A glycine near the end of a helix, with no side chain to cover its backbone, marked the site addressed on the dienelactone hydrolase domain-containing protein from Actinomycetes bacterium. The site comprised this helix, the following turn and strand, and neighbouring loops. All structures and binding outcomes described here were computed predictions, not measurements.

Target sequence: MGVTGFCMGGGLALLLGATSPQVRAVSAFYPAMPWADYQPEWSAYAGKVAAIHTSEGDGGSAAEPIREVAEAIGQAGGTVELFDYAGTQHAFVNDHRPEVFDAPSAQLALSRTVEEFRSALLS

Starting binder, a 121-residue nanobody (VHH): EVQLVESGGGLVQPGGSLRLSCAASGSTLSKYRNAWYRQAPGKGRELVAGIYENGGIEYADSVKGRFTISRDNAKNTLYLQMNSLRPEDTAVYYCAFLFIDRRRRIYRNYWGQGTLVTVSS

Predicted structure:
Amino acid sequence: MGVTGFCMGGGLALLLGATSPQVRAVSAFYPAMPWADYQPEWSAYAGKVAAIHTSEGDGGSAAEPIREVAEAIGQAGGTVELFDYAGTQHAFVNDHRPEVFDAPSAQLALSRTVEEFRSALLS
Amino acid sequence: EVQLVESGGGLVQPGGSLRLSCAASGSTLSKYRNAWYRQAPGKGRELVAGIYENGGIEYADSVKGRFTISRDNAKNTLYLQMNSLRPEDTAVYYCAFLFIDRRRRIYRNYWGQGTLVTVSS
Repeated sequence: MGVTGFCMGGGLALLLGATSPQVRAVSAFYPAMPWADYQPEWSAYAGKVAAIHTSEGDGGSAAEPIREVAEAIGQAGGTVELFDYAGTQHAFVNDHRPEVFDAPSAQLALSRTVEEFRSALLS
Repeated sequence: EVQLVESGGGLVQPGGSLRLSCAASGSTLSKYRNAWYRQAPGKGRELVAGIYENGGIEYADSVKGRFTISRDNAKNTLYLQMNSLRPEDTAVYYCAFLFIDRRRRIYRNYWGQGTLVTVSS
């Protein structure tokens, strides 16, 4: 099963990869990690894949919480890739928010999600 | 890209020994963190032993003193010597090489296809 999530839902999607055996692939968009009081069991990512799509306005792939999650997934035996989208703000995929929607970046991020899920779930 | 092929699995009685091999091609194993994982039926994949790029070694508590991880850089091959085997060691064993490209923000684990180890009387 592949899971995708946005903002707070992106953080929850990453957590589902660490808690549900059925989740094999995660695509998280500009995730917010609200779980300061407990940590995901990153060891569950062994053999799983994740992609994290960051917005520039949130600090991009260089933001420390994003780097820490990627390192944890990789060291646990998962595969993870971080993507930057220049000129974007939080929620750039949401076409109901025209002030932040960025169609080229949204299409690229969604096509990368489809490719990730095809590779991880059909092989 | 590196390609990994495991071998050496089989059926063995409790207390027996097996030596697993992981032949790497396409890149040199010393560029990666090298590890053995195993997956028992109905369970998640778990780390058994690992060698870091700098040669540091770690083992899961359940295998310490019984299993030895090693590598031969000239043959580009990772090994797992398994002694004093127990029924709970029954699993598919995978070798995995972790590649980190911090410039491109990629953490990629390359996996072999696995080799089955069955410990049963």

Residues were numbered sequentially along each chain, not by an antibody scheme. In the starting model, the binder's CDR3 ran alongside the target strand from T79 to L82, with binder R105 and Y107 forming backbone hydrogen bonds to target L82 and V80, respectively. Binder R33, L98 and N109 gathered around target G74 to G78, where the helix ended, and framework residues Y37 and W111 rested against target G77 and the loop bearing A46 and G47. Each mutant was built from and compared with the current lead, initially this design.

The mutation R33→K changed a CDR1 arginine that hydrogen-bonded to the backbone of target Q75. If tested, this mutant was expected to come out far behind the current lead. No reliable bound arrangement emerged. Lysine keeps the positive charge but has less reach, which may have mattered in this particular background, although no contacts were available to confirm it.

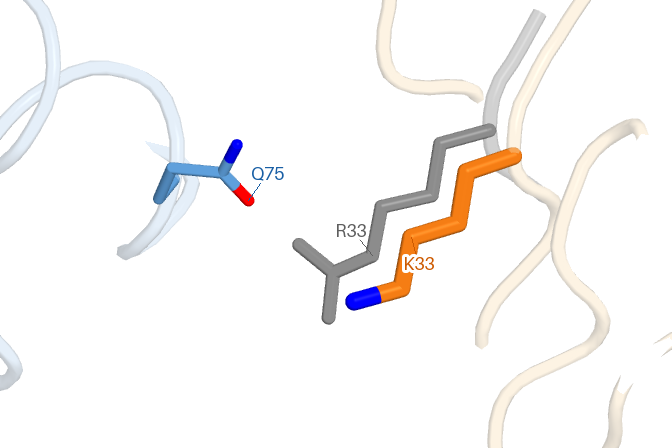
Close-up of R33→K with target Q75, showing the old side chain in gray, the new one in orange and the target in blue. Only one of the repeated predictions is pictured each time, with dashes for its possible hydrogen bonds; the text follows the consensus of the predictions, so the two can differ.

In CDR3, R102→D reversed the charge of a residue that only grazed target E71. When placed in the current lead, it shifted predicted binding very unfavorably. The mutant could not be positioned with confidence. An aspartate near the E71 carboxylate would plausibly be repelled, so even a marginal contact may have carried an electrostatic preference.

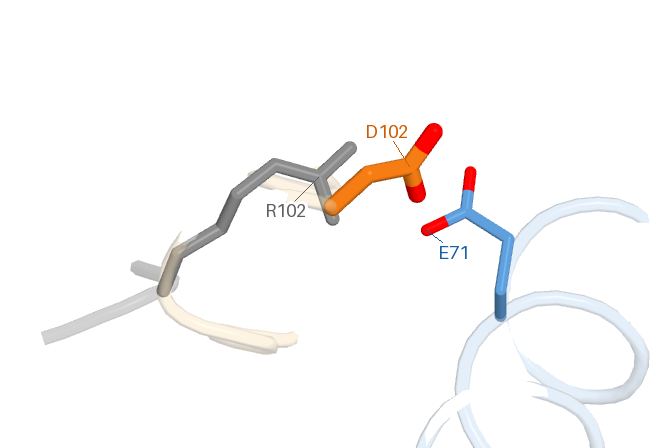
R102→D beside target E71, with the mutant laid onto the earlier design's pose.

Binder L98, which lay against G74 and Q75 of the target helix, was exchanged for its isomer in L98→I. The modelled interaction with the target suffered greatly, and the binding geometry was uncertain. Since size and hydrophobicity were conserved, moving the branch point next to the backbone probably spoiled the fit.

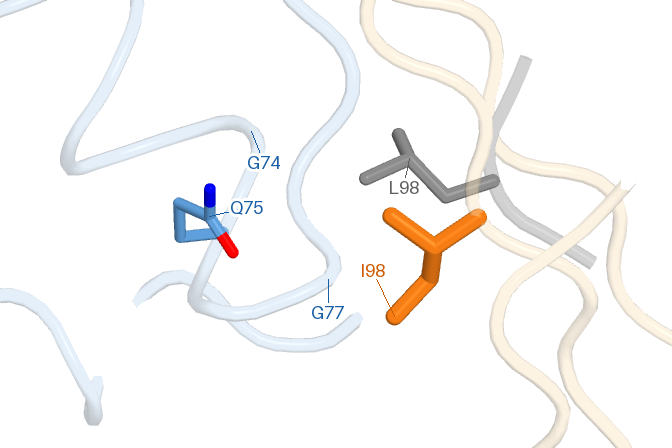
L98→I with target G74, Q75 and G77.

I106→P replaced a CDR3 isoleucine resting on target E81. In the prediction, it seemed to diminish affinity sharply. No dependable complex was obtained. Position 106 sat between residues that paired with the target backbone, and proline, which restricts backbone angles and lacks an amide hydrogen, likely distorted this extended segment.

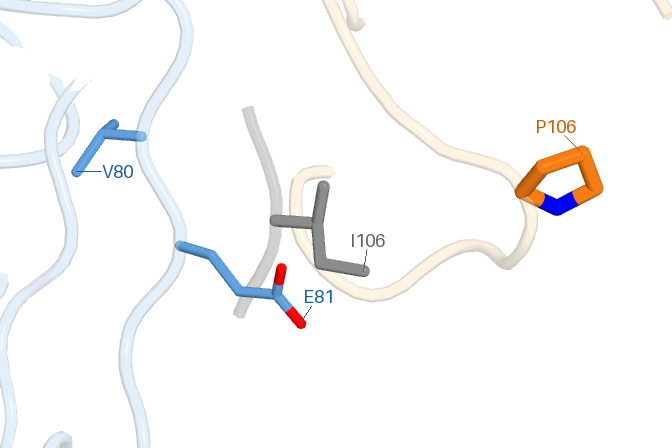
I106→P laid onto the earlier design's pose, with target V80 and E81.

R105→S shortened a CDR3 residue that touched target S61 and L82 and shared a backbone hydrogen bond with the latter. Relative to the current lead, the computed affinity of this binder was raised, and the mutation was carried forward. Serine gave up S61 but kept both the packing and the backbone bond at L82. The useful interaction here was apparently the strand pairing, which a small side chain may have accommodated more easily, particularly near the positive charge of target R67.

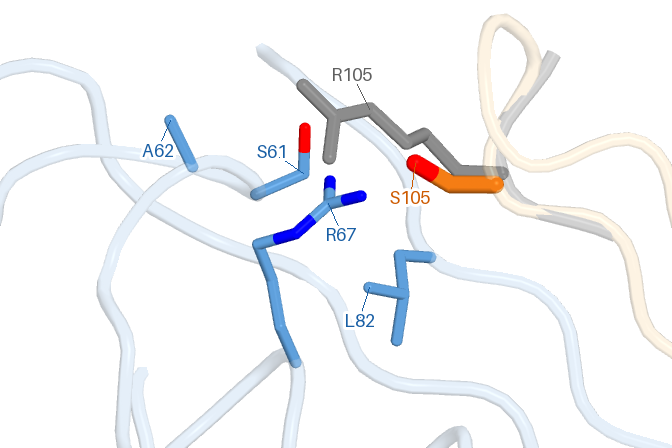
R105→S with target S61, A62, R67 and L82.

L98→Q put a polar amide where the binder's leucine covered target G74 and Q75. Predicted affinity after this mutation stood below that of the current lead. Glutamine hydrogen-bonded to the G74 backbone, but the leucine's packing was gone, binder R33 lost its hold on target Q75, and binder Y37 lost a hydrogen bond to the backbone of target G77. The new bond apparently did not repay the disturbance around it.

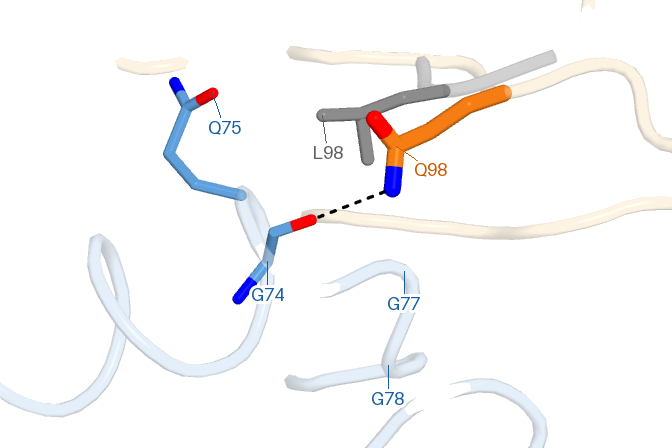
L98→Q with target G74, Q75, G77 and G78.

Y107→F removed the hydroxyl from a CDR3 tyrosine that, in the current lead, contacted target A70, E71 and V80 and hydrogen-bonded to E71. Were it tested, the mutant was predicted to finish far behind. Phenylalanine preserved the packing and the backbone bond to V80, and also touched target G74, but could not hydrogen-bond to E71. This suggested that the position needed a donor as well as an aromatic ring.

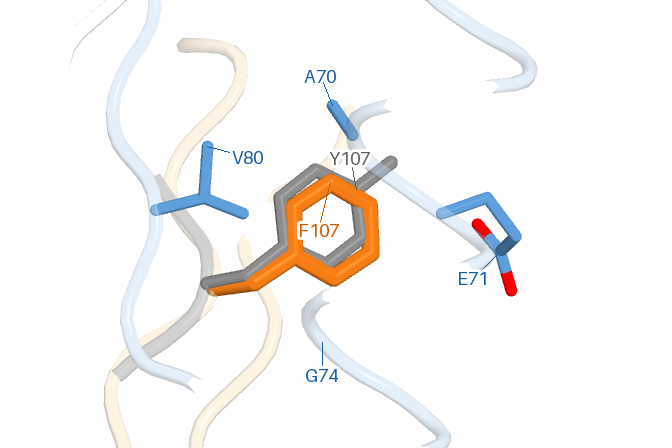
Y107→F with target A70, E71, G74 and V80.

The adjacent binder residue, R108, lay on target T79 and formed a salt bridge with E81. Introducing R108→P into the current lead shifted computed binding strongly for the worse, and left no trustworthy pose. Proline removed the charge and may also have bent CDR3 away from the target strand; the two effects could not be separated.

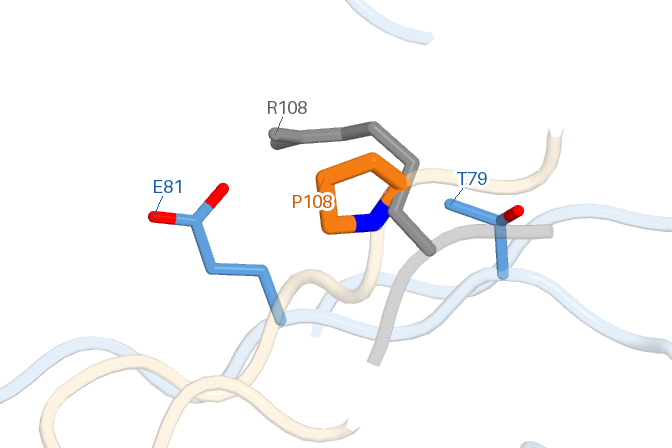
R108→P with target T79 and E81, the mutant overlaid on the earlier design's pose.

S105→M placed a long, nonpolar side chain where the binder's serine packed and paired with target L82. The predicted interaction between the target and this mutant suffered badly. Methionine retained the L82 contacts and reached target R67, yet binder R33 lost its packing and hydrogen bond at target Q75. Added bulk at one end of the interface may have displaced the other.

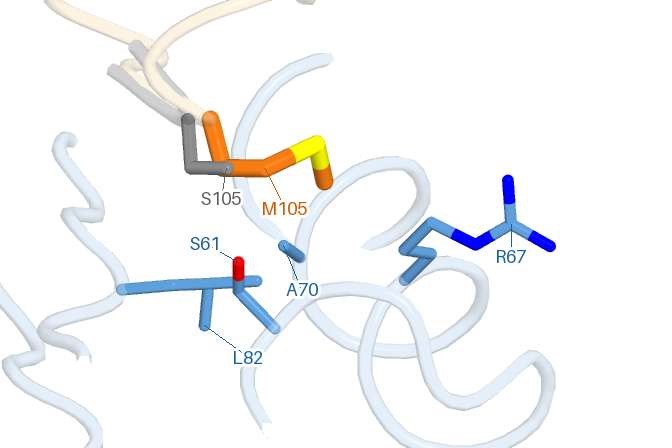
S105→M with target S61, R67, A70 and L82.

L98→T substituted a smaller, polar residue for the binder leucine lying over target G74 and Q75. The mutation appeared to diminish modelled affinity severely, and no bound orientation could be assigned with confidence. Threonine, like isoleucine, branches at the β-carbon, and it probably could not present leucine's nonpolar surface to the helix.

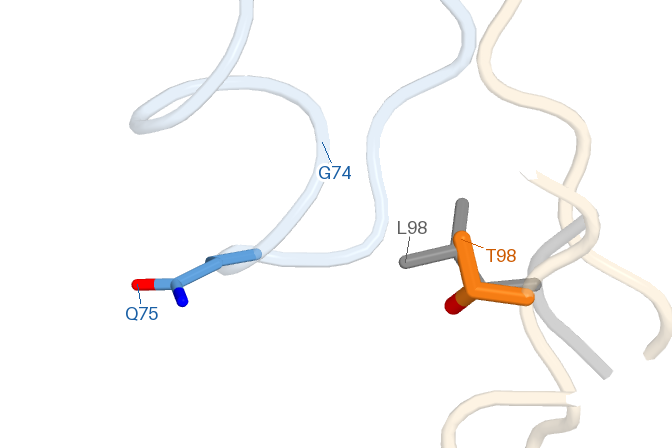
L98→T with target G74 and Q75.

With S105→N, an amide replaced the hydroxyl of the binder serine paired with target L82. Compared with the current lead, this binder's expected affinity was greatly lowered. Asparagine maintained the pairing and added hydrogen bonds to target S61, R67, D84 and the L82 backbone, while binder Y107 lost its bond to target E71. That loss, shared with Y107→F, may have outweighed new polar contacts that had to compete with water.

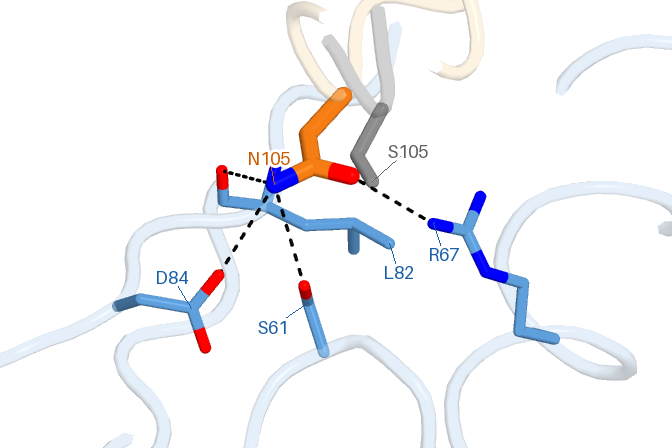
S105→N with target S61, R67, L82 and D84.

R108→H exchanged the binder arginine spanning target T79 and E81 for a shorter, largely neutral residue. Affinity after the change was predicted to stand below that of the current lead. Histidine still touched T79, but the E81 salt bridge disappeared, as did the bond from binder Y107 to target E71. Arginine's charge and reach likely helped to hold this stretch of CDR3 in place.

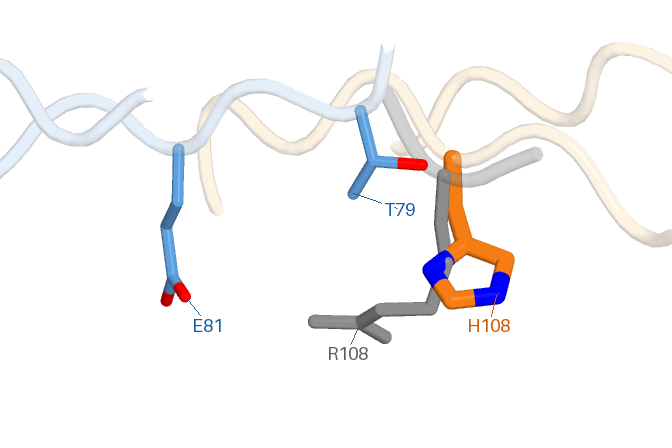
R108→H with target T79 and E81.

Y107→W enlarged the binder's aromatic residue that sat on target A70, E71 and V80 and donated a hydrogen bond to E71. If tested, this mutant was expected to come out ahead, and it became the current lead. Tryptophan kept those contacts and the backbone bond to V80, while extending its packing to target G74 and L82. The indole apparently suited the surface between helix and strand because it combined a broader ring with an NH able to stand in for the hydroxyl.

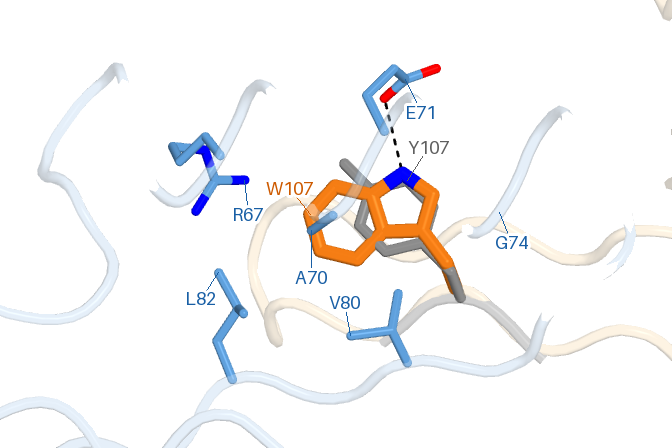
Y107→W with target R67, A70, E71, G74, V80 and L82.

S105→I altered the binder serine, which by now hydrogen-bonded to target R67 in addition to its contacts with L82. Placed in the current lead, the mutation moved predicted binding in a strongly unfavorable direction. The complex could not be modelled reliably. Isoleucine has no side-chain group for the R67 bond, and the result agreed with those for methionine and asparagine in suggesting little tolerance for bulk.

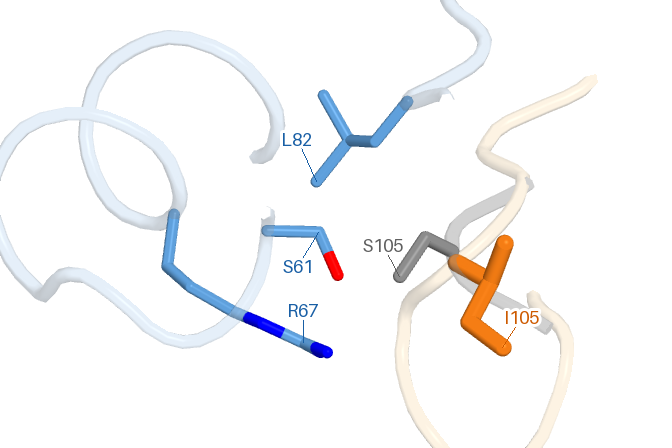
S105→I with target S61, R67 and L82.

R33→K was made again, now in a binder carrying S105 and W107, where the arginine hydrogen-bonded to both the backbone and the side chain of target Q75. The computed interaction with the target benefited, and the mutation was kept. Lysine engaged Q75 in the same ways, while framework R45 lost contact with target A46. These contacts did not explain the gain. Since the same mutation had fared very poorly in the starting design, the altered CDR3 may have seated the binder so that a shorter side chain sufficed.

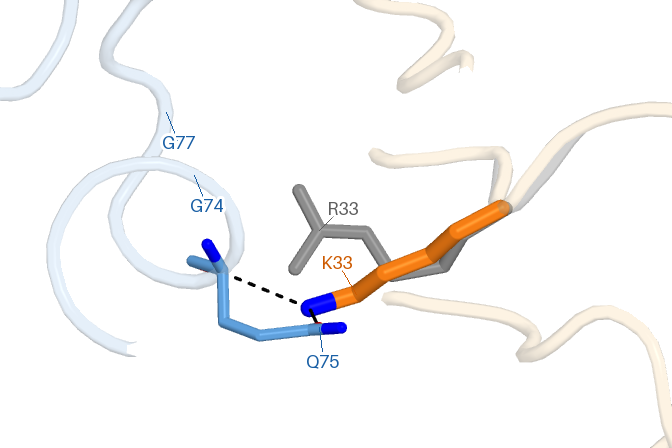
R33→K with target G74, Q75 and G77.

N109→S shortened a CDR3 asparagine that hydrogen-bonded to the backbone of target G74 and G78, lay against G77 and G78, and bonded through its own backbone to T79. It seemed to reduce predicted affinity substantially and was not retained. Serine bonded to T79 and the G77 backbone, and binder L98 gained contact with G77, but the bonds to G74 and G78 were lost. Binder K33 also released the Q75 side chain, and binder Y37 lost its packing on target A76 and its bond to G77. The asparagine amide probably fixed the turn's position relative to several binder residues.

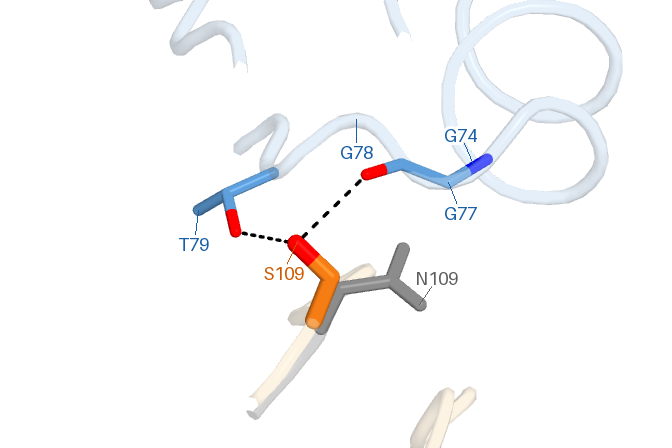
N109→S with target G74, G77, G78 and T79.

The best design overall carried R33→K, R105→S and Y107→W. It was predicted to bind far better than the starting nanobody, and its interface was modelled with confidence.

Final sequence: EVQLVESGGGLVQPGGSLRLSCAASGSTLSKYKNAWYRQAPGKGRELVAGIYENGGIEYADSVKGRFTISRDNAKNTLYLQMNSLRPEDTAVYYCAFLFIDRRRSIWRNYWGQGTLVTVSS

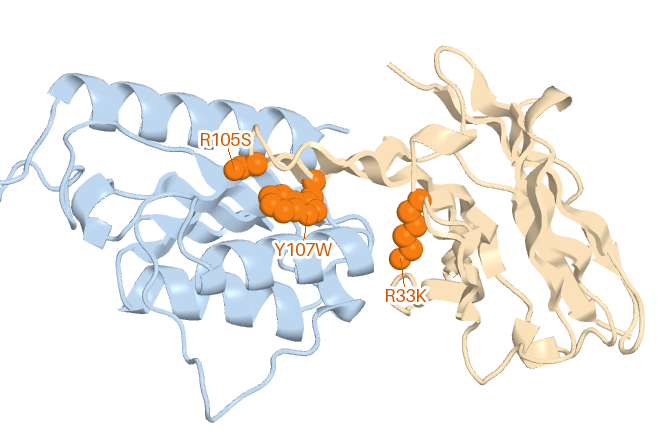
The whole final complex, with the target in pale blue, the binder in pale orange and the side chains that differ from the start as orange spheres.

Taken together, the predictions favored an extended CDR3 whose backbone paired with target V80 and L82. Along it, they preferred a small serine at binder position 105, a broad aromatic residue able to donate a hydrogen bond to target E71 at 107, and arginines at 102 and 108 to form salt bridges with target E71 and E81, respectively. Around the glycine-rich end of the helix, they favored leucine at binder position 98 and asparagine at 109 to engage the exposed backbone, with framework Y37 and W111, which were not varied, lying alongside. Lysine at 33 was preferred opposite target Q75, but only in the background containing S105 and W107.

The predictions disfavored proline at binder positions 106 and 108, negative charge at 102, larger side chains at 105, β-branched or polar residues at 98, loss of the donor at 107 or the salt bridge at 108, and shortening at 109. Added contacts were generally a poor trade when they came at the cost of the hydrogen bonds to target E71, Q75 or the adjoining turn.